# Designing a helical minibinder for a damselfish CARD protein

We begin with a 65-residue minibinder that lays two helices against its target, a CARD domain-containing protein from the damselfish family, Pomacentridae. Every structure and binding effect we discuss is computed rather than measured.

The target: MKMITEHKVELIDSLRADLFILQHVHAKRIITDRQYQKLKHISQPEETVTNLIDVVIGKDEETCDQFLQVLKDPEVLRTYPGLKEILNIESYMTQTVTEITNHQTCTPKRRR

The starting design: SEEEKKLEIKLTLYEIQESQIKDLIEYYRKDPKGKLHVLILKIMLAIAQKKIKKTKKKIAEVRAQ

Predicted complex (target, then binder):
Amino acid sequence: MKMITEHKVELIDSLRADLFILQHVHAKRIITDRQYQKLKHISQPEETVTNLIDVVIGKDEETCDQFLQVLKDPEVLRTYPGLKEILNIESYMTQTVTEITNHQTCTPKRRR
Amino acid sequence: SEEEKKLEIKLTLYEIQESQIKDLIEYYRKDPKGKLHVLILKIMLAIAQKKIKKTKKKIAEVRAQ
């Protein structure tokens, strides 16, 4: 009895989170209106997310980064809390490149 | 040149990140709860690969000057 109720709640939350992600990605113009309409036609939520990822991978680097920023929305992370680990890794990787490159180029001092 | 050195360091870092992301994809592919992680890591991989390509192009442009 309790297991069936928990399964139904998890399914409903999954559908809402997928729609929320799709609406946000569309609102930020990460995907086109045509891509958005095609993705809304997909009945299986897992297939919707997979196809969304395939679309985003085909975009330029800035657009891909904007998509990752959408995933950091508190409502997305509430539905998919395991994403925190991967998004923290992403943030660390990005900051590491910036810090190392800036330290290498921002220390012009020469010993005398 | 200093611009070329900075770009070569960036390239090395992005290539290391590409390798790390590929390892993470294989790790999460084995986890029953890892399907969404793999999808996100594939976007991160695509970004790293695009950055590698852009950085190689910039290095070639600097060397041609």

The binder's first helix runs along the target from Glu85 to Thr105. Its second helix rests Leu39, Ile40, Ile43 and Ile47 on a largely hydrophobic surface that includes the target's Ile53, Ile57, Leu68 and Leu71. At either end of that stretch, binder Lys35 and Lys54 form salt bridges with target Glu46 and Glu61, respectively.

The starting design is our first running best. Each variant is built on the running best, and its replacements are carried forward only if it does better.

## Ile21Met/Leu39Val

For Ile21Met/Leu39Val, the predicted verdict is an impaired binder. Met21 meets the target's Met93 as isoleucine did, while Val39 keeps target Val49 and Ile53 and adds Phe67. With the old partners all retained, the contacts don't explain the decline.

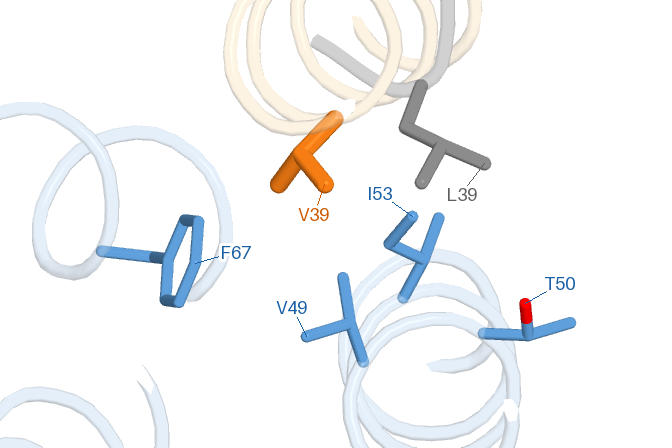
Leu39Val beside target Val49, Thr50, Ile53 and Phe67, with the old side chain gray, the new one orange and the target's residues blue. In every panel, a dashed line is a polar contact in that particular model; the text goes by what most predictions agree on, which may be fewer bonds.

## Ile40Val/Lys51Glu

Incorporating Ile40Val/Lys51Glu is expected to reduce affinity sharply. The shorter Val40 keeps the target's Leu71 but trades Ile86 for Leu83. Glu51 puts a negative charge beside target Glu61, where lysine offered a positive one. Repulsion and a less well filled hydrophobic site could both contribute.

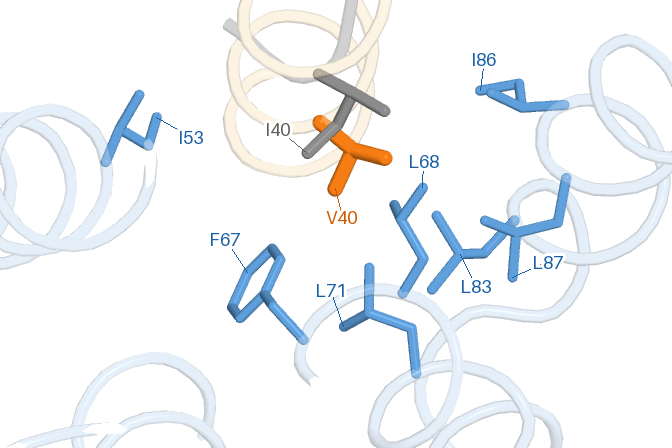
Ile40Val among target Leu71, Leu83 and Ile86.

## Gln17Phe/Leu39Ile

The Gln17Phe/Leu39Ile variant is modelled to associate far less readily than the running best. Phe17 spreads over the target's Met93, Thr96 and Val97, but cannot make glutamine's hydrogen bond to the Met93 backbone. Ile39 adds target Phe67, while binder Tyr28 loses its hydrogen bond to target Glu85. The extra nonpolar contact apparently fails to compensate.

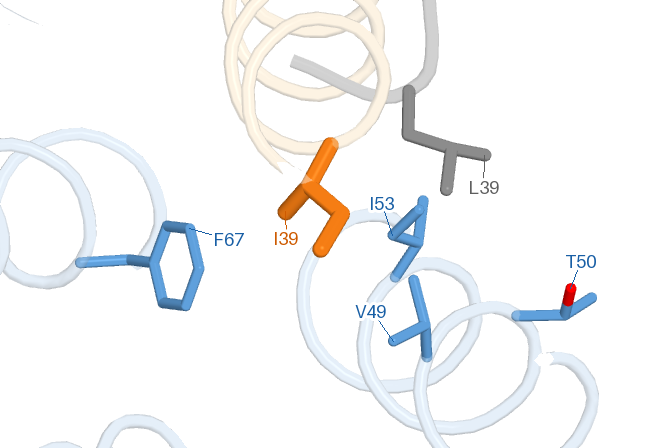
Leu39Ile beside target Val49, Ile53 and Phe67.

## Ile43Tyr/Ile47Arg

Ile43Tyr/Ile47Arg gives an impaired binder in the prediction. Tyr43 gives up the target's Ile53, Val56, Phe67 and Leu68, touching just Ile57 and Cys64. Arg47 leaves its hydrophobic partners for salt bridges with target Asp65 and Glu90. The binder settles in a different position, suggesting that this surface struggles to accommodate the larger, more polar pair.

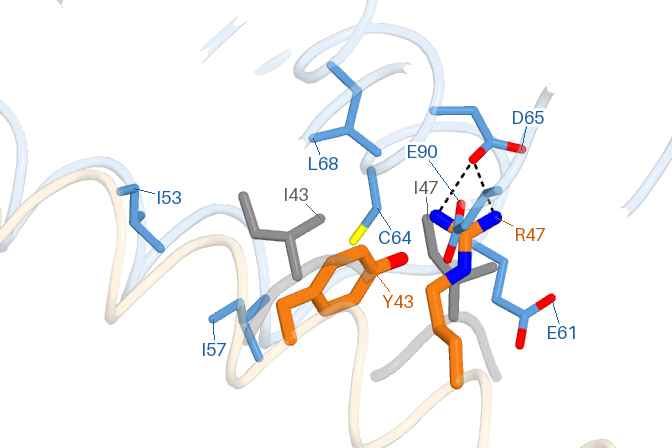
Ile43Tyr/Ile47Arg with target Ile57, Cys64, Asp65 and Glu90.

## His37Ser/Ile43Leu

Incorporating His37Ser/Ile43Leu is predicted to boost affinity. Ser37 stays against the target's Ile86, though histidine's hydrogen bond to the Gly82 backbone is gone. Leu43 exchanges target Ile53 for Cys64 and keeps Val56, Ile57, Phe67 and Leu68. Leucine branches farther from the backbone, which may suit this pocket and generally favors a helix, but either replacement could be responsible. We carry both forward.

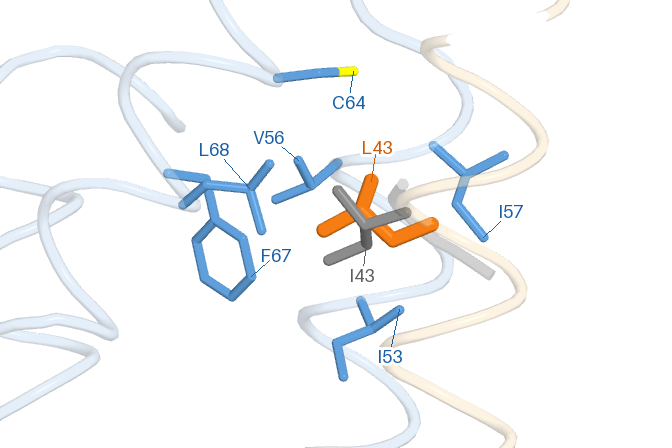
Ile43Leu among target Ile53, Val56, Ile57, Cys64, Phe67 and Leu68.

## Ile40Tyr/Lys54Asn

With Ile40Tyr/Lys54Asn, the modelled binder associates much less readily than our new running best. Tyr40 swaps the target's Ile53 for Leu68, bringing a bulky ring and a hydroxyl among aliphatic side chains. Asn54 reduces the salt bridge with target Glu61 to a neutral hydrogen bond. Either change could be costly.

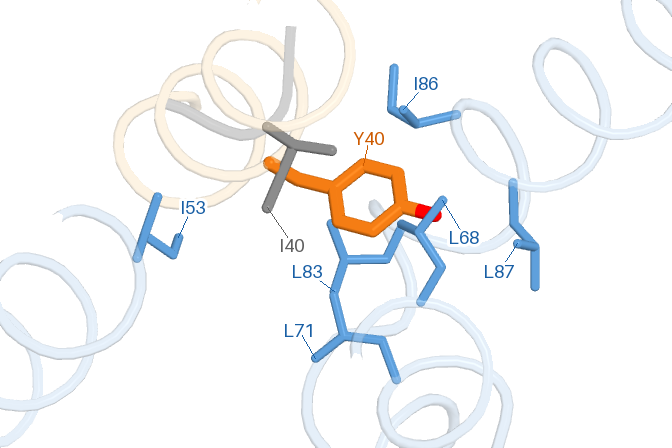
Ile40Tyr among target Ile53, Leu68, Leu71, Leu83 and Ile86.

## Gln17Trp/Gln20Trp/Lys51Ala

The computed verdict on Gln17Trp/Gln20Trp/Lys51Ala is a severely impaired binder. Both tryptophans touch the target's Met93, and Trp17 also reaches Thr94 and Val97, but the backbone hydrogen bond is lost. Ala51 hardly reaches target Glu61. Binder Ser37 and Ile40 also let go of target Ile86, so the added bulk may disturb the neighboring helix.

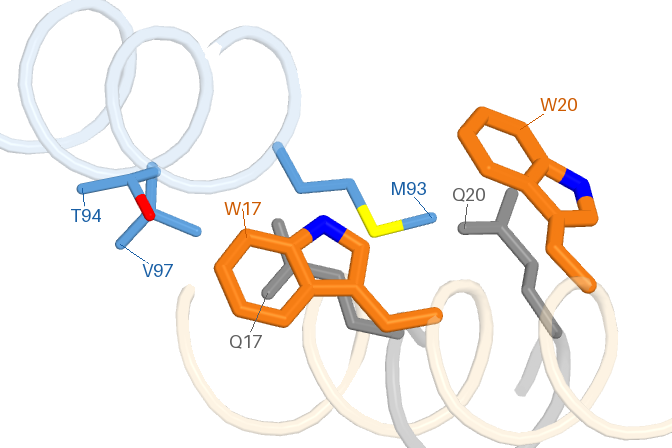
Gln17Trp/Gln20Trp beside target Met93, Thr94 and Val97.

## Leu41Lys/Lys54Glu

Introducing Leu41Lys/Lys54Glu is expected to cut affinity steeply. Leu41 formerly rested on the target's Ile86, and Lys54 paired with target Glu61. Charging a hydrophobic contact and reversing a salt-bridge partner are both plausible liabilities, but the variant cannot be placed reliably, so its new contacts are unknown.

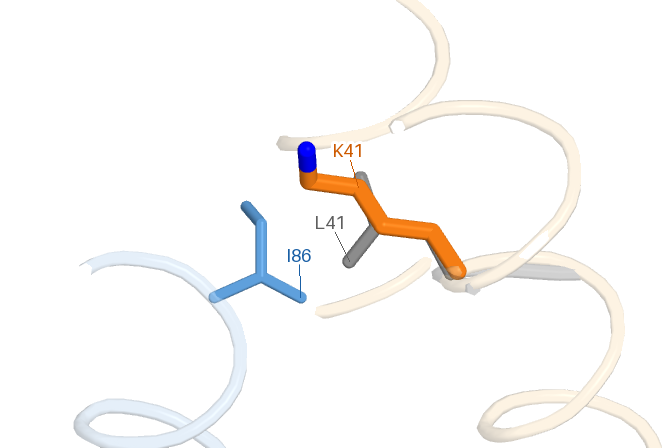
Leu41Lys near target Ile86, with the variant superimposed on the earlier design's pose.

## Lys10Ala/Leu39Phe

Lys10Ala/Leu39Phe is predicted to associate less readily than the running best. Lysine's long side chain lay across the target's Val97 and Thr101, whereas alanine only grazes Thr101. Phe39 finds the same partners as leucine, target Thr50 and Ile53. We seem to give up surface on one helix without gaining any on the other.

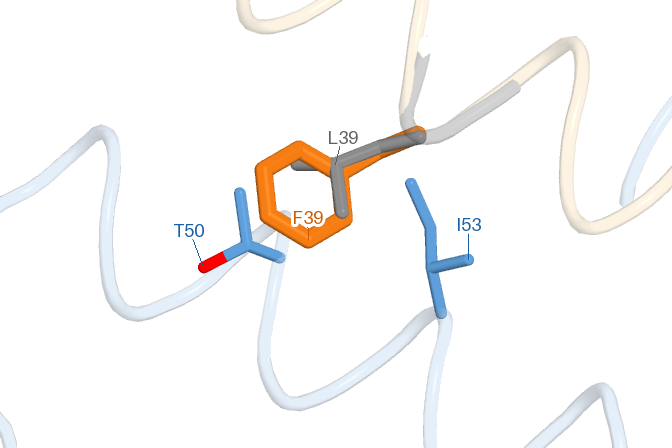
Leu39Phe beside target Thr50 and Ile53.

## Ser37Asn/Leu43Ile/Ala48Val

For Ser37Asn/Leu43Ile/Ala48Val, the prediction is an impaired binder. Asn37 still touches the target's Ile86, and position 48 has no lasting contact before or after. Ile43 returns from target Cys64 to Ile53. That fits a preference for leucine, although all three new residues are also poorer helix formers than those they replace.

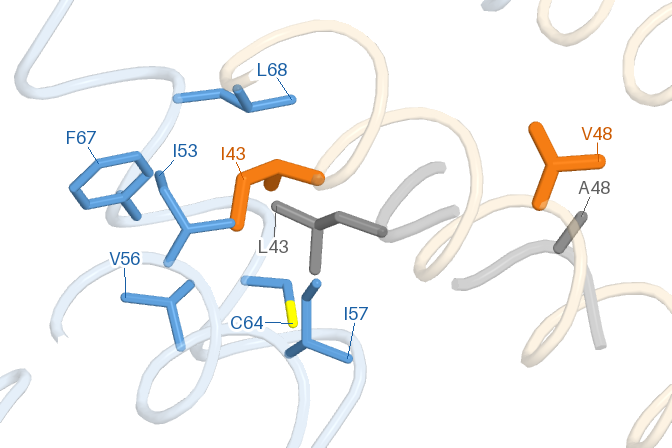
Leu43Ile/Ala48Val with target Ile53, Val56, Ile57, Cys64, Phe67 and Leu68.

## Leu13Trp/Tyr28Trp/Lys51Arg

Incorporating Leu13Trp/Tyr28Trp/Lys51Arg should, by the calculations, greatly reduce affinity. Position 13 leaves the target's Val97 and Ile100 for Met93. Trp28 keeps neither tyrosine's hydrogen bond to target Glu85 nor its contact with Ile86. Arg51 forms salt bridges with target Glu61 and Asp65, but the binder moves, perhaps because the large rings no longer fit the original arrangement.

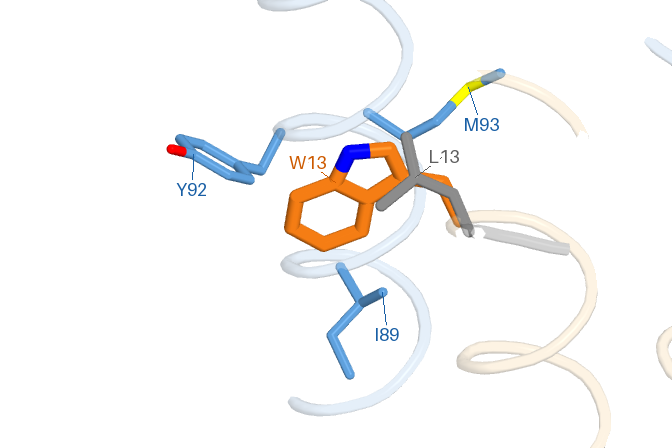
Leu13Trp near target Ile89, Tyr92 and Met93, with the old binder superimposed on the new pose.

## Lys10His/Leu43Met

The Lys10His/Leu43Met variant associates far less readily than the running best in the model. His10 keeps the target's Val97 and hydrogen-bonds to Thr101, while Met43 loses target Cys64. Elsewhere, the hydrogen bonds from binder Gln17 and Tyr28 both disappear. Modest local changes may thus unsettle how the whole first helix sits.

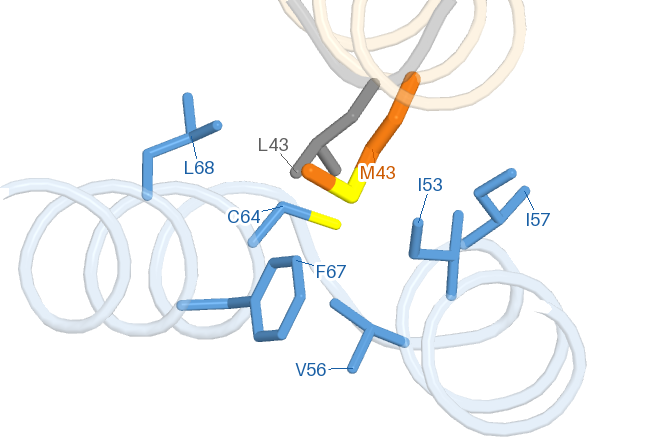
Leu43Met among target Val56, Ile57, Cys64, Phe67 and Leu68.

## Lys6Gln/Ile40Met/Leu43Ile

Our predicted verdict for Lys6Gln/Ile40Met/Leu43Ile is an impaired binder. Position 6 moves from the target's Cys106 to Gln104. Met40 trades target Ile53 for Leu68 and Leu87, and Ile43 trades Ile57 for Ile53. Here Ile43 does touch target Cys64, so that contact alone does not guarantee a good fit. The rearranged contacts offer no clear cause.

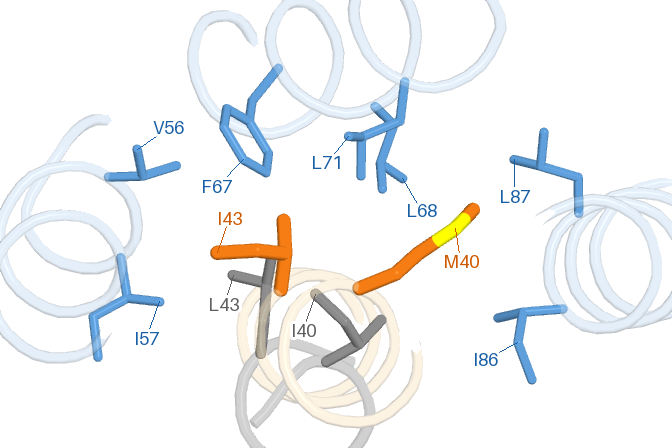
Leu43Ile/Ile40Met among target Val56, Ile57, Phe67, Leu68, Leu71, Ile86 and Leu87.

## Tyr14Phe/Gln17Val/Lys50Arg

Bringing in Tyr14Phe/Gln17Val/Lys50Arg is predicted to lower affinity greatly. Phe14 keeps the target's Val97 and adds Met93. Arg50 preserves the hydrogen bonds to the backbone of target Ile57 and Lys59 but loses contact with Glu61. Val17 touches target Met93 yet cannot hydrogen-bond to it, which again makes the missing glutamine a suspect.

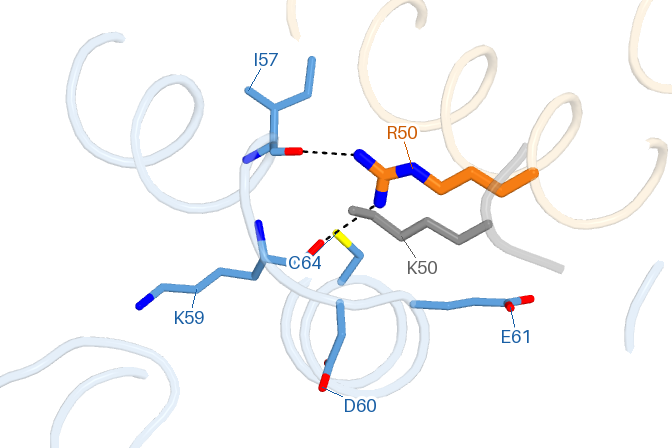
Lys50Arg beside target Ile57, Lys59 and Glu61.

## Lys10Leu/Leu13Ala

Lys10Leu/Leu13Ala is modelled to associate less readily than the running best. The original pair covered the target's Val97, Ile100 and Thr101. Now Leu10 merely brushes Val97, and Ala13 scarcely reaches Ile100. This end of the helix probably needs side chains that can span the gap.

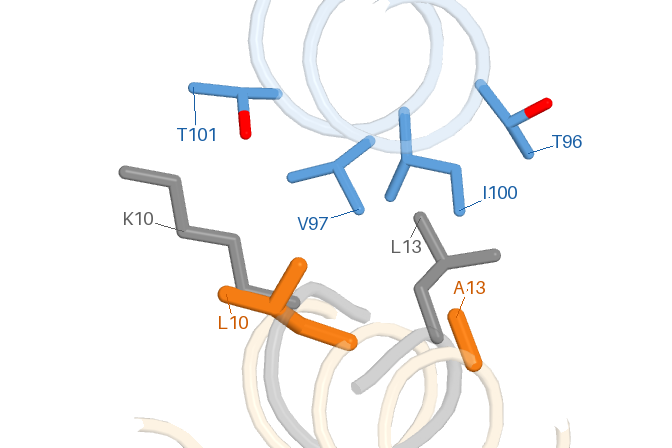
Lys10Leu/Leu13Ala facing target Val97, Ile100 and Thr101.

## Lys35Phe/Lys54Arg/Lys57Arg

The computed verdict on Lys35Phe/Lys54Arg/Lys57Arg is an improved binder. In the running best, Lys35 has no persistent partner, whereas Phe35 rests against the target's Glu46. Arg54 keeps the salt bridge with target Glu61 and also lies against that residue, as its broad, flat tip allows. Position 57 still makes no regular contact. Extra surface at both ends of the hydrophobic stretch may explain the gain, and we keep all three replacements.

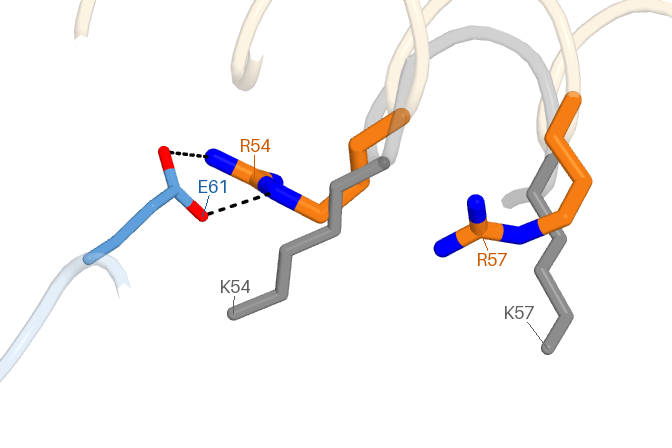
Lys54Arg/Lys57Arg with target Glu61.

## Gln17Met/Gln20Met

Incorporating Gln17Met/Gln20Met is expected to reduce affinity. Both methionines touch the target's Met93, as the glutamines did, but position 17 loses its backbone hydrogen bond. Methionine is close to glutamine in size, so the missing amide is a likelier cause than crowding, though the two positions change together.

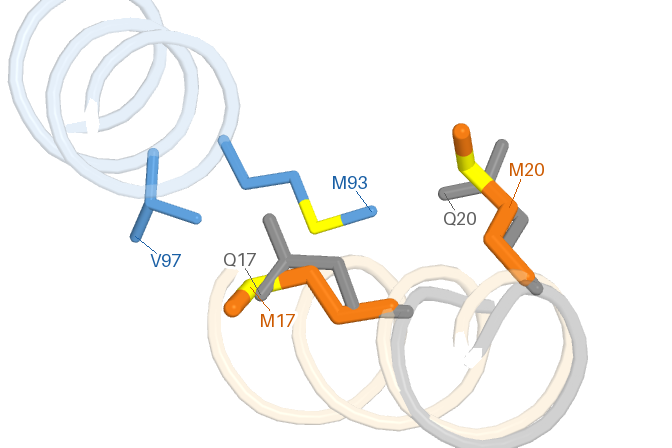
Gln17Met/Gln20Met beside target Met93 and Val97.

## The design we end with

The overall best carries His37Ser/Ile43Leu and Lys35Phe/Lys54Arg/Lys57Arg. It is predicted to bind better than the starting design, and its interface is modelled with confidence.

The final sequence: SEEEKKLEIKLTLYEIQESQIKDLIEYYRKDPKGFLSVLILKLMLAIAQKKIKRTKRKIAEVRAQ

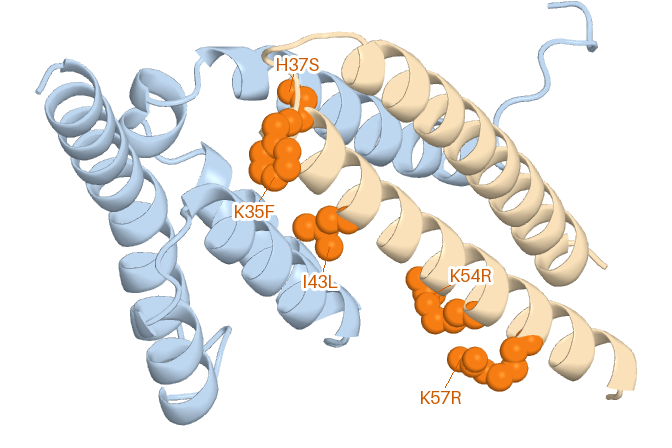
The final complex, with the target pale blue, the binder pale orange and the side chains that differ from the start as orange spheres.

## What this target wants

Since replacements always come in groups, our lessons about single positions are inferences. On the binder's second helix, the predictions favor a core of medium-sized aliphatic side chains: Leu39, Ile40, Leu41, Leu43 and Ile47. Leu43 is central, meeting the target's Val56, Ile57, Cys64, Phe67 and Leu68. At the edges, they favor Phe35 against target Glu46, a small Ser37, Lys50 bonded to the target's loop backbone, and positive charge near target Glu61, as Lys51 and Arg54 provide.

On the first helix, they favor the reach of Lys10 and Leu13 toward target Val97, Ile100 and Thr101, together with hydrogen bonds from Gln17 to the target's Met93 backbone and from Tyr28 to target Glu85. Every variant that replaces Gln17 fares worse.

The predictions argue against aromatic rings or charges in the core, tryptophans along the first helix, acidic residues facing target Glu61, and trading a well-placed hydrogen bond for more hydrophobic surface.